# Substitutions in a minibinder against extracellular giant hemoglobin subunit A2

The binder covered a two-part surface on the major globin subunit A2 of extracellular giant hemoglobin from Sedentaria: a helix with exposed leucines and charged side chains, and a neighboring polar loop. All structures and binding effects described here were computed rather than measured.

Target sequence: MKSLIVFACLVAYAAADCTSLNRLLVKRQWAEAYGEGTNRELLGNRIWEDLFANMPDARGLFSRVNGNDIDSSEFQAHSLRVLGGLDMCVASLDDVPVLNALLARLNSQHDSRGIPAAGYPAFVASAISAVRATVGARSFDNDAWNSCMNQIVSGISG

Starting minibinder (64 residues): MDKLVRKVFNRYVELGQVDKIKTDEEKKRFARFLADEAVKHGLLAKKYYEKNRQAILKELRERQ

Predicted structure:
């Protein structure tokens, strides 16, 4: 509990607002990492491998989608749905009322899947790490990703 | 190369996506973004950028 709160506070202290520059940078780097076709599966695999390496017990949260076998068709379909949801959030960073409506819908859908709110910051940290690995550390903009993902996490986790 | 990089910069300004860039730190981050985009679109040779990175970023920063 305390470590998750300290982590969220440290992210907030480290990040500026999700400004128009930060939104542009996130949108462009997300487009590169999210890619077309098979790149999305590769991005997803990086996220889940990072998440389960850092939080092995989190795998149980995905039993309904066969989380014990990331290579399964059921888990890959789940992975693509999650990435599609994040893609919609990134696309809406410039339109706060639309973003908030998207986040409310995603929160409702995740409640039906039994995912605790505390899992969202961990997932987003793994998503950031996966994007950085995909676009390269030199190109990756830490301030943009931290600030704009902090906005998204705040809207999902409620 | 120089003309093409400015054309990319003007596109973002014309779309209103970068009209709030005010600080030197923001200009540095935008310059890196512009160089990366220019390389991706074939407007700036990757090897030339790697060899001359600091000079190119300084020039892009100053042209903002």
């Amino acid at each position: 509990m305390k470590s998750l709160i300290v982590f969220a506070c440290l992210v907030a202290y480290a990040a500026a607002d999700c400004t128009s520059l930060n939104r542009l940078l996130v949108k462009r780097q997300w487009a590169e990492a999210y890619g077309e076709g098979t790149n999305r599966e590769l991005l997803g695999n990086r996220i889940w491998e990072d998440l389960f390496a850092n939080m092995p017990d989190a795998r149980g949260l995905f039993s309904r989608v066969n989380g014990n076998d990331i290579d399964s068709s059921e888990f890959q379909a789940h992975s693509l749905r999650v990435l599609g949801g994040l893609d919609m959030c990134v696309a809406s960073l410039d339109d706060v009322p639309v973003l908030n409506a998207l986040l409310a819908r995603l929160n409702s859908q995740h409640d039906s899947r039994g995912i605790p709110a505390a899992g969202y910051p961990a997932f987003v940290a793994s998503a950031i790490s996966a994007v950085r690995a995909t676009v390269g550390a030199r190109s990756f903009d830490n301030d943009a990703w931290n600030s704009c993902m902090n906005q998204i996490v705040s809207g999902i986790s409620g | 190369m120089d003309k093409l990089v400015r054309k990319v910069f003007n596109r973002y300004v014309e779309l209103g996506q970068v009209d709030k860039i005010k600080t030197d730190e923001e200009k540095k981050r935008f310059a890196r973004f512009l160089a990366d985009e220019a390389v991706k679109h074939g407007l700036l040779a990757k090897k030339y950028y790697e060899k001359n990175r600091q000079a190119i970023l300084k020039e892009l920063r100053e042209r903002q």

The binder's second helix supplied most contacts, lying across target Leu21, Leu24 and Leu25 and reaching the target loop from Arg138 to Asp141. Each design was made from, and compared with, the current lead, initially the starting sequence. Substitutions always refer to the binder.

## p.Phe33Trp + p.Arg53Gln

Phe33 in binder helix 2 rested against target Leu24, Leu25 and Arg28, while Arg53 in helix 3 touched the like-charged target Arg138. Replacing both was predicted to be harmful. The complex could not be modelled reliably; any relief of repulsion may have been outweighed by tryptophan's bulk.

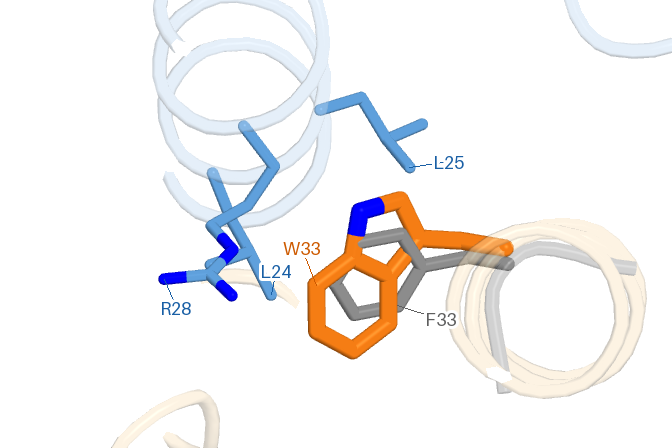
p.Phe33Trp overlaid on the lead's pose near target Leu24, Leu25 and Arg28, with the old side chain gray, the new one orange and target residues blue. In every panel, a dashed line is a polar contact in that particular model; the discussion ignores those that don't recur across predictions.

## p.Glu26Ile

Binder Glu26, early in helix 2, contacted target Leu21. The isoleucine design came out behind in the prediction, without a dependable binding mode. That contact does not explain the result, although β-branched residues generally suit helices less well than glutamate.

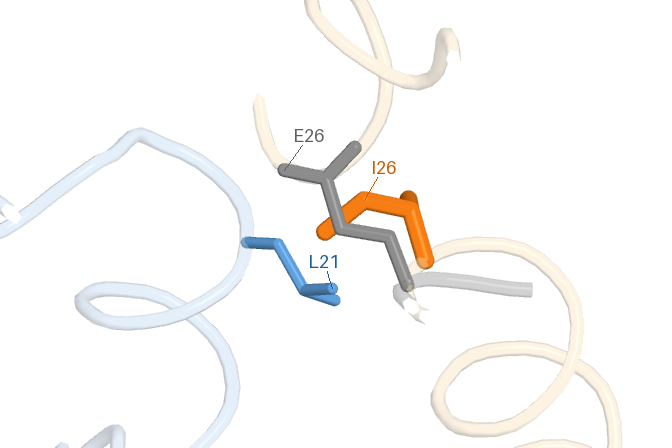
p.Glu26Ile overlaid on the lead's pose beside target Leu21.

## p.Glu26Leu + p.Asp36Ile

Two helix 2 carboxylates became hydrophobic: Glu26, beside target Leu21, and Asp36, which hydrogen-bonded to target Ser139. The pair was expected to reduce affinity, and the binder's placement became uncertain. Isoleucine cannot make that side-chain hydrogen bond, which may have contributed.

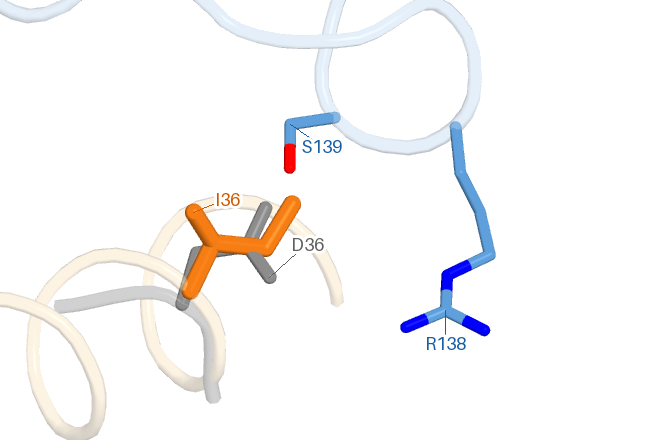
p.Asp36Ile overlaid on the lead's pose near target Arg138 and Ser139.

## p.Glu26Tyr + p.Glu37Trp

Aromatic residues replaced binder Glu26, next to target Leu21, and Glu37, the helix 2 salt-bridge partner of target Arg28. This design fell behind in the prediction and had no reliable pose. Losing the bridge was a plausible cost, although every design altering position 26 fared poorly.

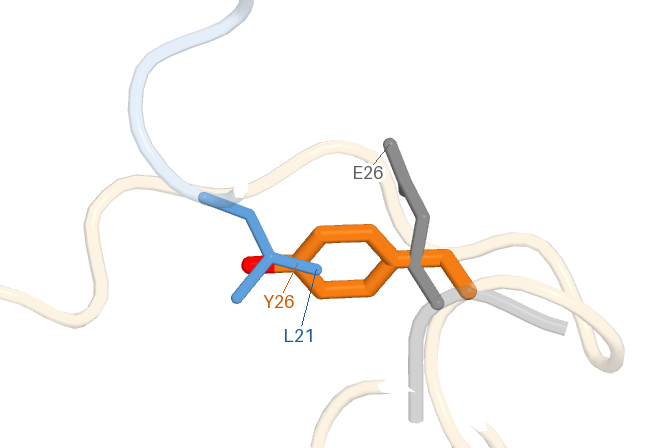
p.Glu26Tyr overlaid on the lead's pose beside target Leu21.

## p.Arg29Asn

Arg29 in binder helix 2 linked both parts of the site, hydrogen-bonding to target Asn22 and pairing with target Asp141. Asparagine was predicted to be harmful, and no trustworthy complex emerged. A short, neutral side chain probably could not serve both partners.

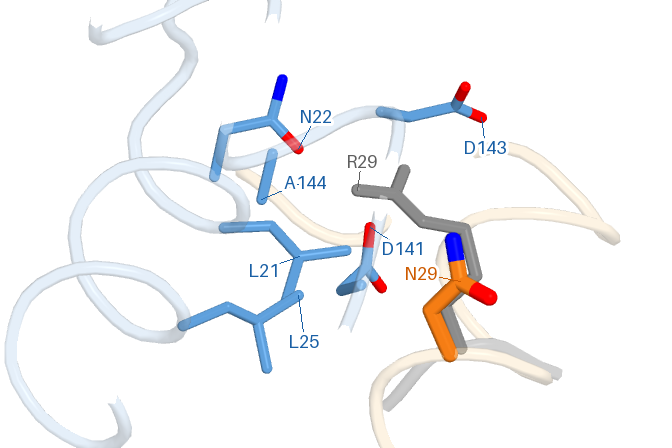
p.Arg29Asn overlaid on the lead's pose near target Asn22, Asp141 and Asp143.

## p.Glu37Asp

This substitution shortened the binder carboxylate paired with target Arg28. It was predicted to be harmless but offered no advantage, and was not retained. Asp37 kept the salt bridge while lying near the like-charged target Glu32, and binder Gln17 settled against target Leu24. Charge seemed to matter more than length here.

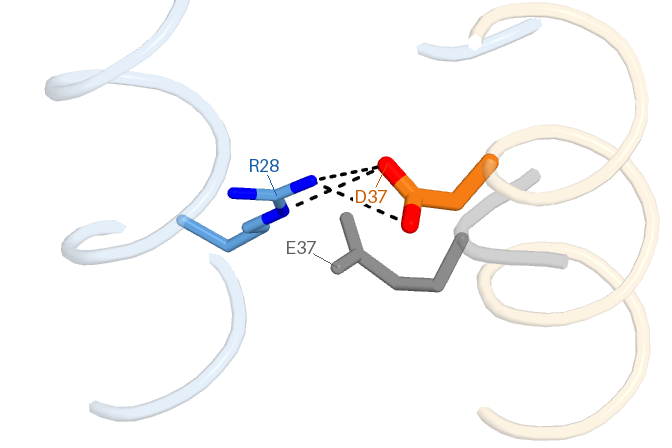
p.Glu37Asp beside target Arg28.

## p.Phe33Trp

Binder Phe33, seated against target Leu24, Leu25 and Arg28, was now replaced alone. Tryptophan was expected to reduce affinity and left the pose unresolved. The larger ring probably fitted poorly, which could also account for the earlier result with p.Arg53Gln.

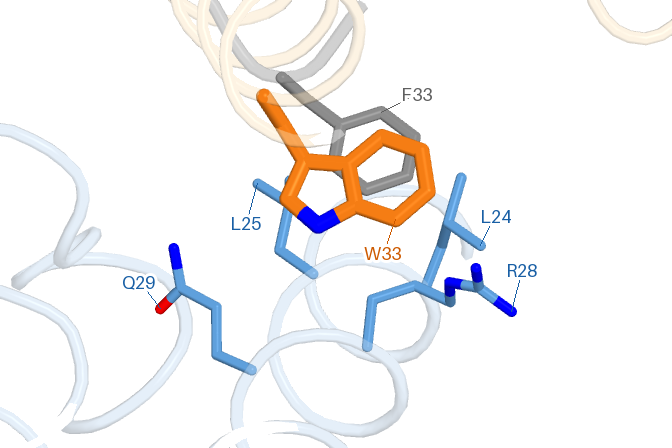
p.Phe33Trp overlaid on the lead's pose among target Leu24, Leu25, Arg28 and Gln29.

## p.Phe30Val

Phe30 in binder helix 2 lay against target Leu21. In the prediction, valine came out behind, with no well-defined complex. Its smaller, branched side chain may have left the leucine uncovered or weakened the helix.

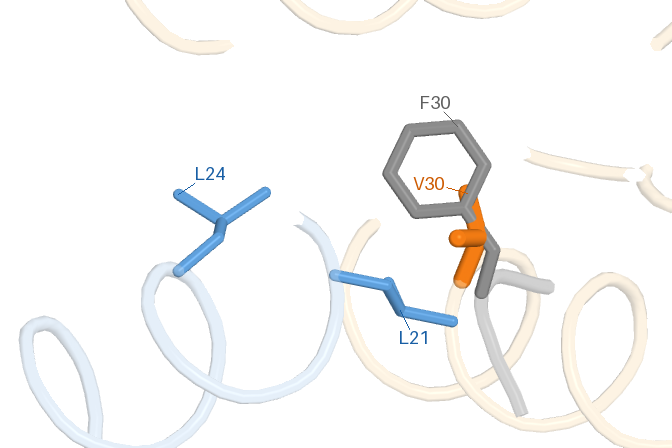
p.Phe30Val overlaid on the lead's pose near target Leu21 and Leu24.

## p.Lys20Arg + p.Arg53Leu

Lys20, in a binder loop, grazed target Ser20, and binder Arg53 lay against target Arg138. Together, the substitutions were predicted to be harmful. The modelled arrangement was unreliable, and the original contacts offered no clear explanation.

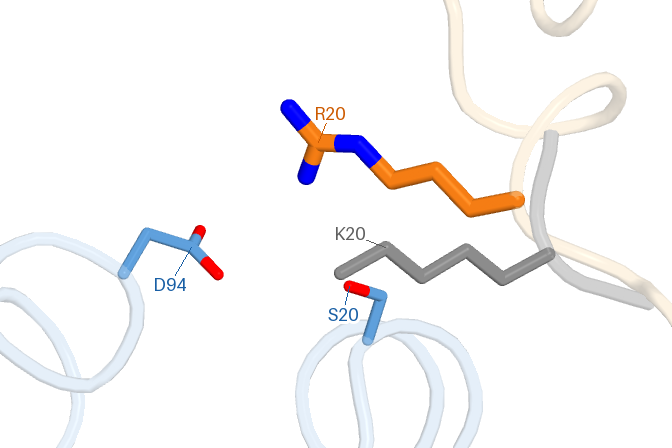
p.Lys20Arg with target Ser20 and Asp94.

## p.Gln17Leu + p.Arg32Lys

Binder loop residue Gln17 lightly brushed target Ser20 and Leu24, while Arg32 in helix 2 formed a salt bridge with target Asp141. The design came out about level in the prediction, so the current lead stood. Leu17 made only marginal contact with target Leu24. Lys32 traded the bridge for a hydrogen bond to the backbone of target Arg138, and binder Tyr49 also hydrogen-bonded to that arginine, so gains and losses may have balanced.

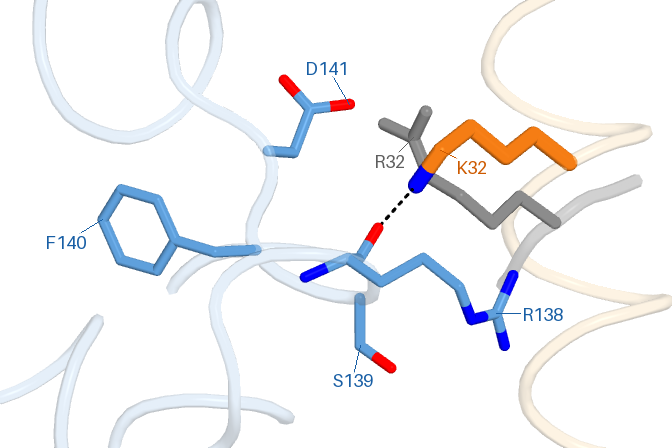
p.Arg32Lys beside target Arg138, Ser139, Phe140 and Asp141.

## p.Tyr12Trp

Tyr12 reached from binder helix 1 to target Leu24. Enlarging it to tryptophan was expected to reduce affinity. No convincing pose was obtained; as at position 33, room for a bigger ring may have been limited.

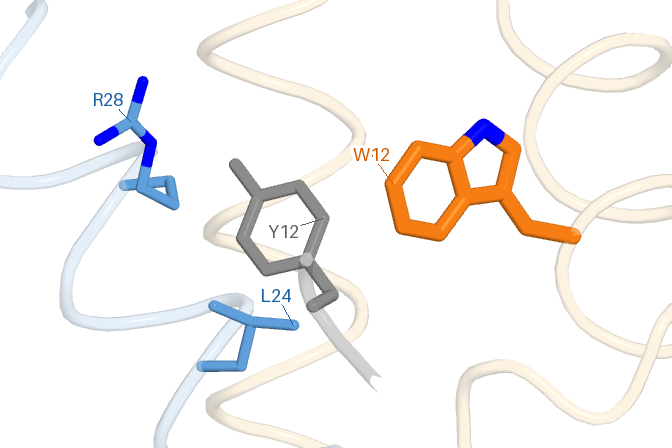
p.Tyr12Trp overlaid on the lead's pose near target Leu24 and Arg28.

## p.Arg32Tyr + p.Phe33Met

Binder Arg32 paired with target Asp141, and its neighbor Phe33 covered target Leu24, Leu25 and Arg28. The double substitution was predicted to be harmful and left the binding geometry in doubt. Removing either the charge or the phenyl ring could have been responsible.

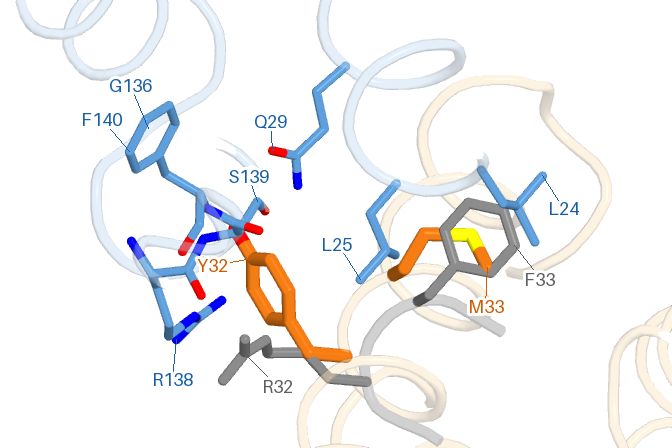
p.Arg32Tyr + p.Phe33Met overlaid on the lead's pose near target Leu24, Leu25, Arg138 and Ser139.

## p.Lys46Glu

Lys46 in binder helix 3 had no consistent contact with the target. With its charge reversed, the design came out far ahead in the prediction and became the current lead. Glu46 formed a salt bridge with target Arg138. Binder Arg32 and Asp36 also closed against that arginine, with Arg32 hydrogen-bonding to its backbone. A complementary charge probably helped hold the target loop against the binder.

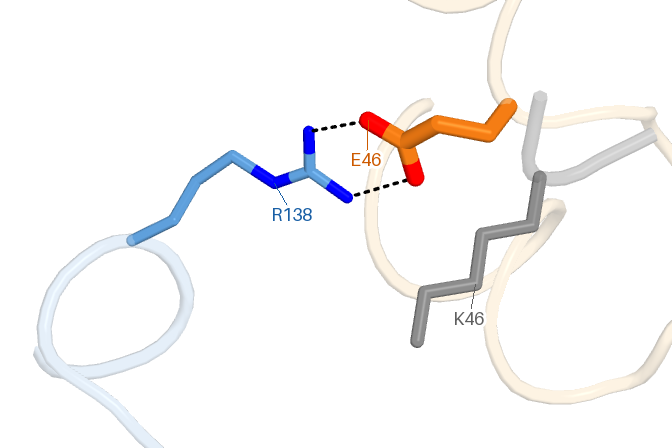
p.Lys46Glu beside target Arg138.

## p.Tyr49Asp

In the current lead, now carrying Glu46, Tyr49 of helix 3 leaned on target Arg138. Aspartate was expected to reduce affinity and was not kept. Asp49 did form a salt bridge with that arginine, and binder Gln17 and Ile21 gained contacts with target Leu24 and Leu21, respectively. However, binder Arg32 lost its packing against target Arg138, and binder Asp36 its hydrogen bond to target Ser139. Another carboxylate apparently supported the loop less well than the aromatic ring.

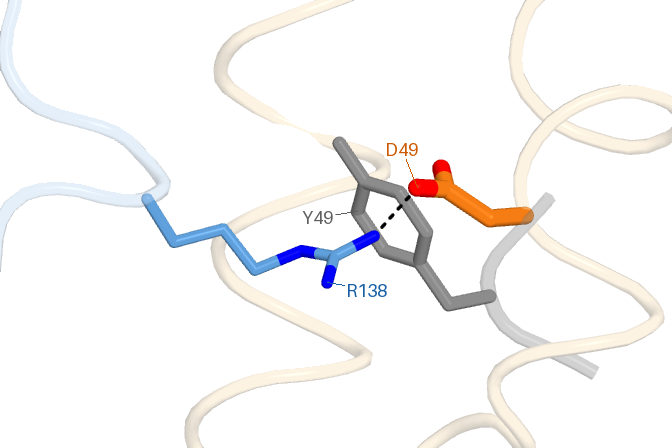
p.Tyr49Asp beside target Arg138.

## p.His41Gln

His41 in binder helix 2 made only glancing contact with target Arg28. Glutamine was predicted to be harmless, without benefit, and the current lead was unchanged. Gln41 had no persistent target contact, suggesting a peripheral position.

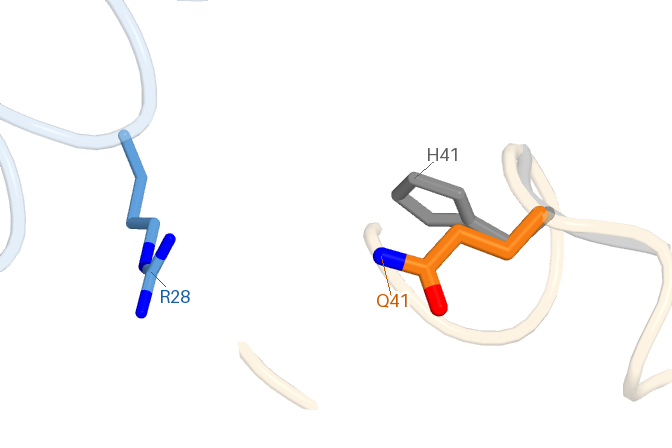
p.His41Gln near target Arg28.

## p.Gln17Met + p.Glu25Asn

Binder Gln17 skimmed target Ser20 and Leu24, whereas Glu25 in helix 2 had no regular target partner. The pair was predicted to be helpful, and both substitutions were carried forward. Met17 nestled against target Ser20 and Leu24, while Asn25 just reached target Asp143, which binder Arg29 now also contacted. Packing was lost between binder Lys20 and target Ser20, and between binder Asp36 and target Arg138. Flexible methionine may have extended the hydrophobic contact, and removing a negative charge may have eased the approach to Asp143, but neither substitution was tested alone.

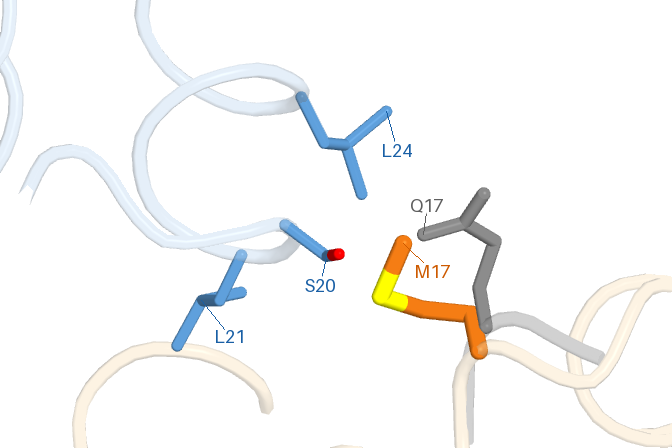
p.Gln17Met with target Ser20, Leu21 and Leu24.

## Final design: p.Gln17Met + p.Glu25Asn + p.Lys46Glu

The best design overall came out far ahead of the start in the prediction, with a confidently modelled interface.

Final sequence: MDKLVRKVFNRYVELGMVDKIKTDNEKKRFARFLADEAVKHGLLAEKYYEKNRQAILKELRERQ

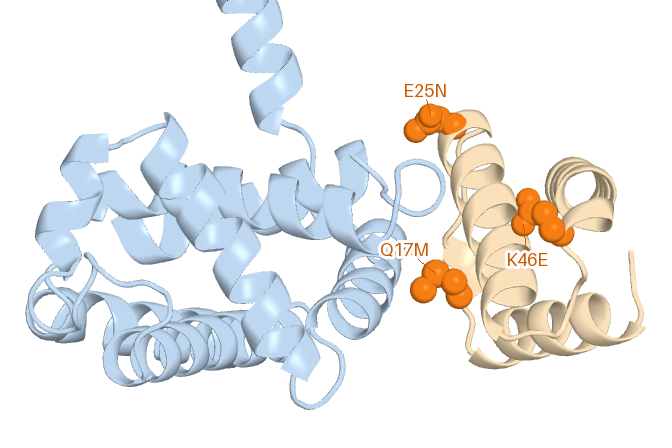
The final complex, with the target pale blue, the binder pale orange and the side chains of binder Met17, Asn25 and Glu46 as orange spheres.

## What the predictions favored against this target

Over target Leu21, Leu24 and Leu25, the predictions favored closely fitted hydrophobic side chains: binder Tyr12, Phe30 and Phe33, joined by Met17 in combination with Asn25. Around this patch they favored complementary charges, with binder Arg29 and Arg32 facing target Asp141, and either acidic residue at binder position 37 facing target Arg28. Binder Lys40, never varied, paired with target Glu32. Target Arg138 was best served by binder Glu46, the clearest single gain, together with the ring of Tyr49 and with Asp36, which also hydrogen-bonded to target Ser139.

The predictions disfavored tryptophan at binder positions 12 and 33, valine at 30, asparagine at 29 and aspartate at 49, as well as every design that replaced Glu26 with a hydrophobic or aromatic residue. An added salt bridge was favored when it came from an unengaged position, but not when it displaced existing aromatic packing.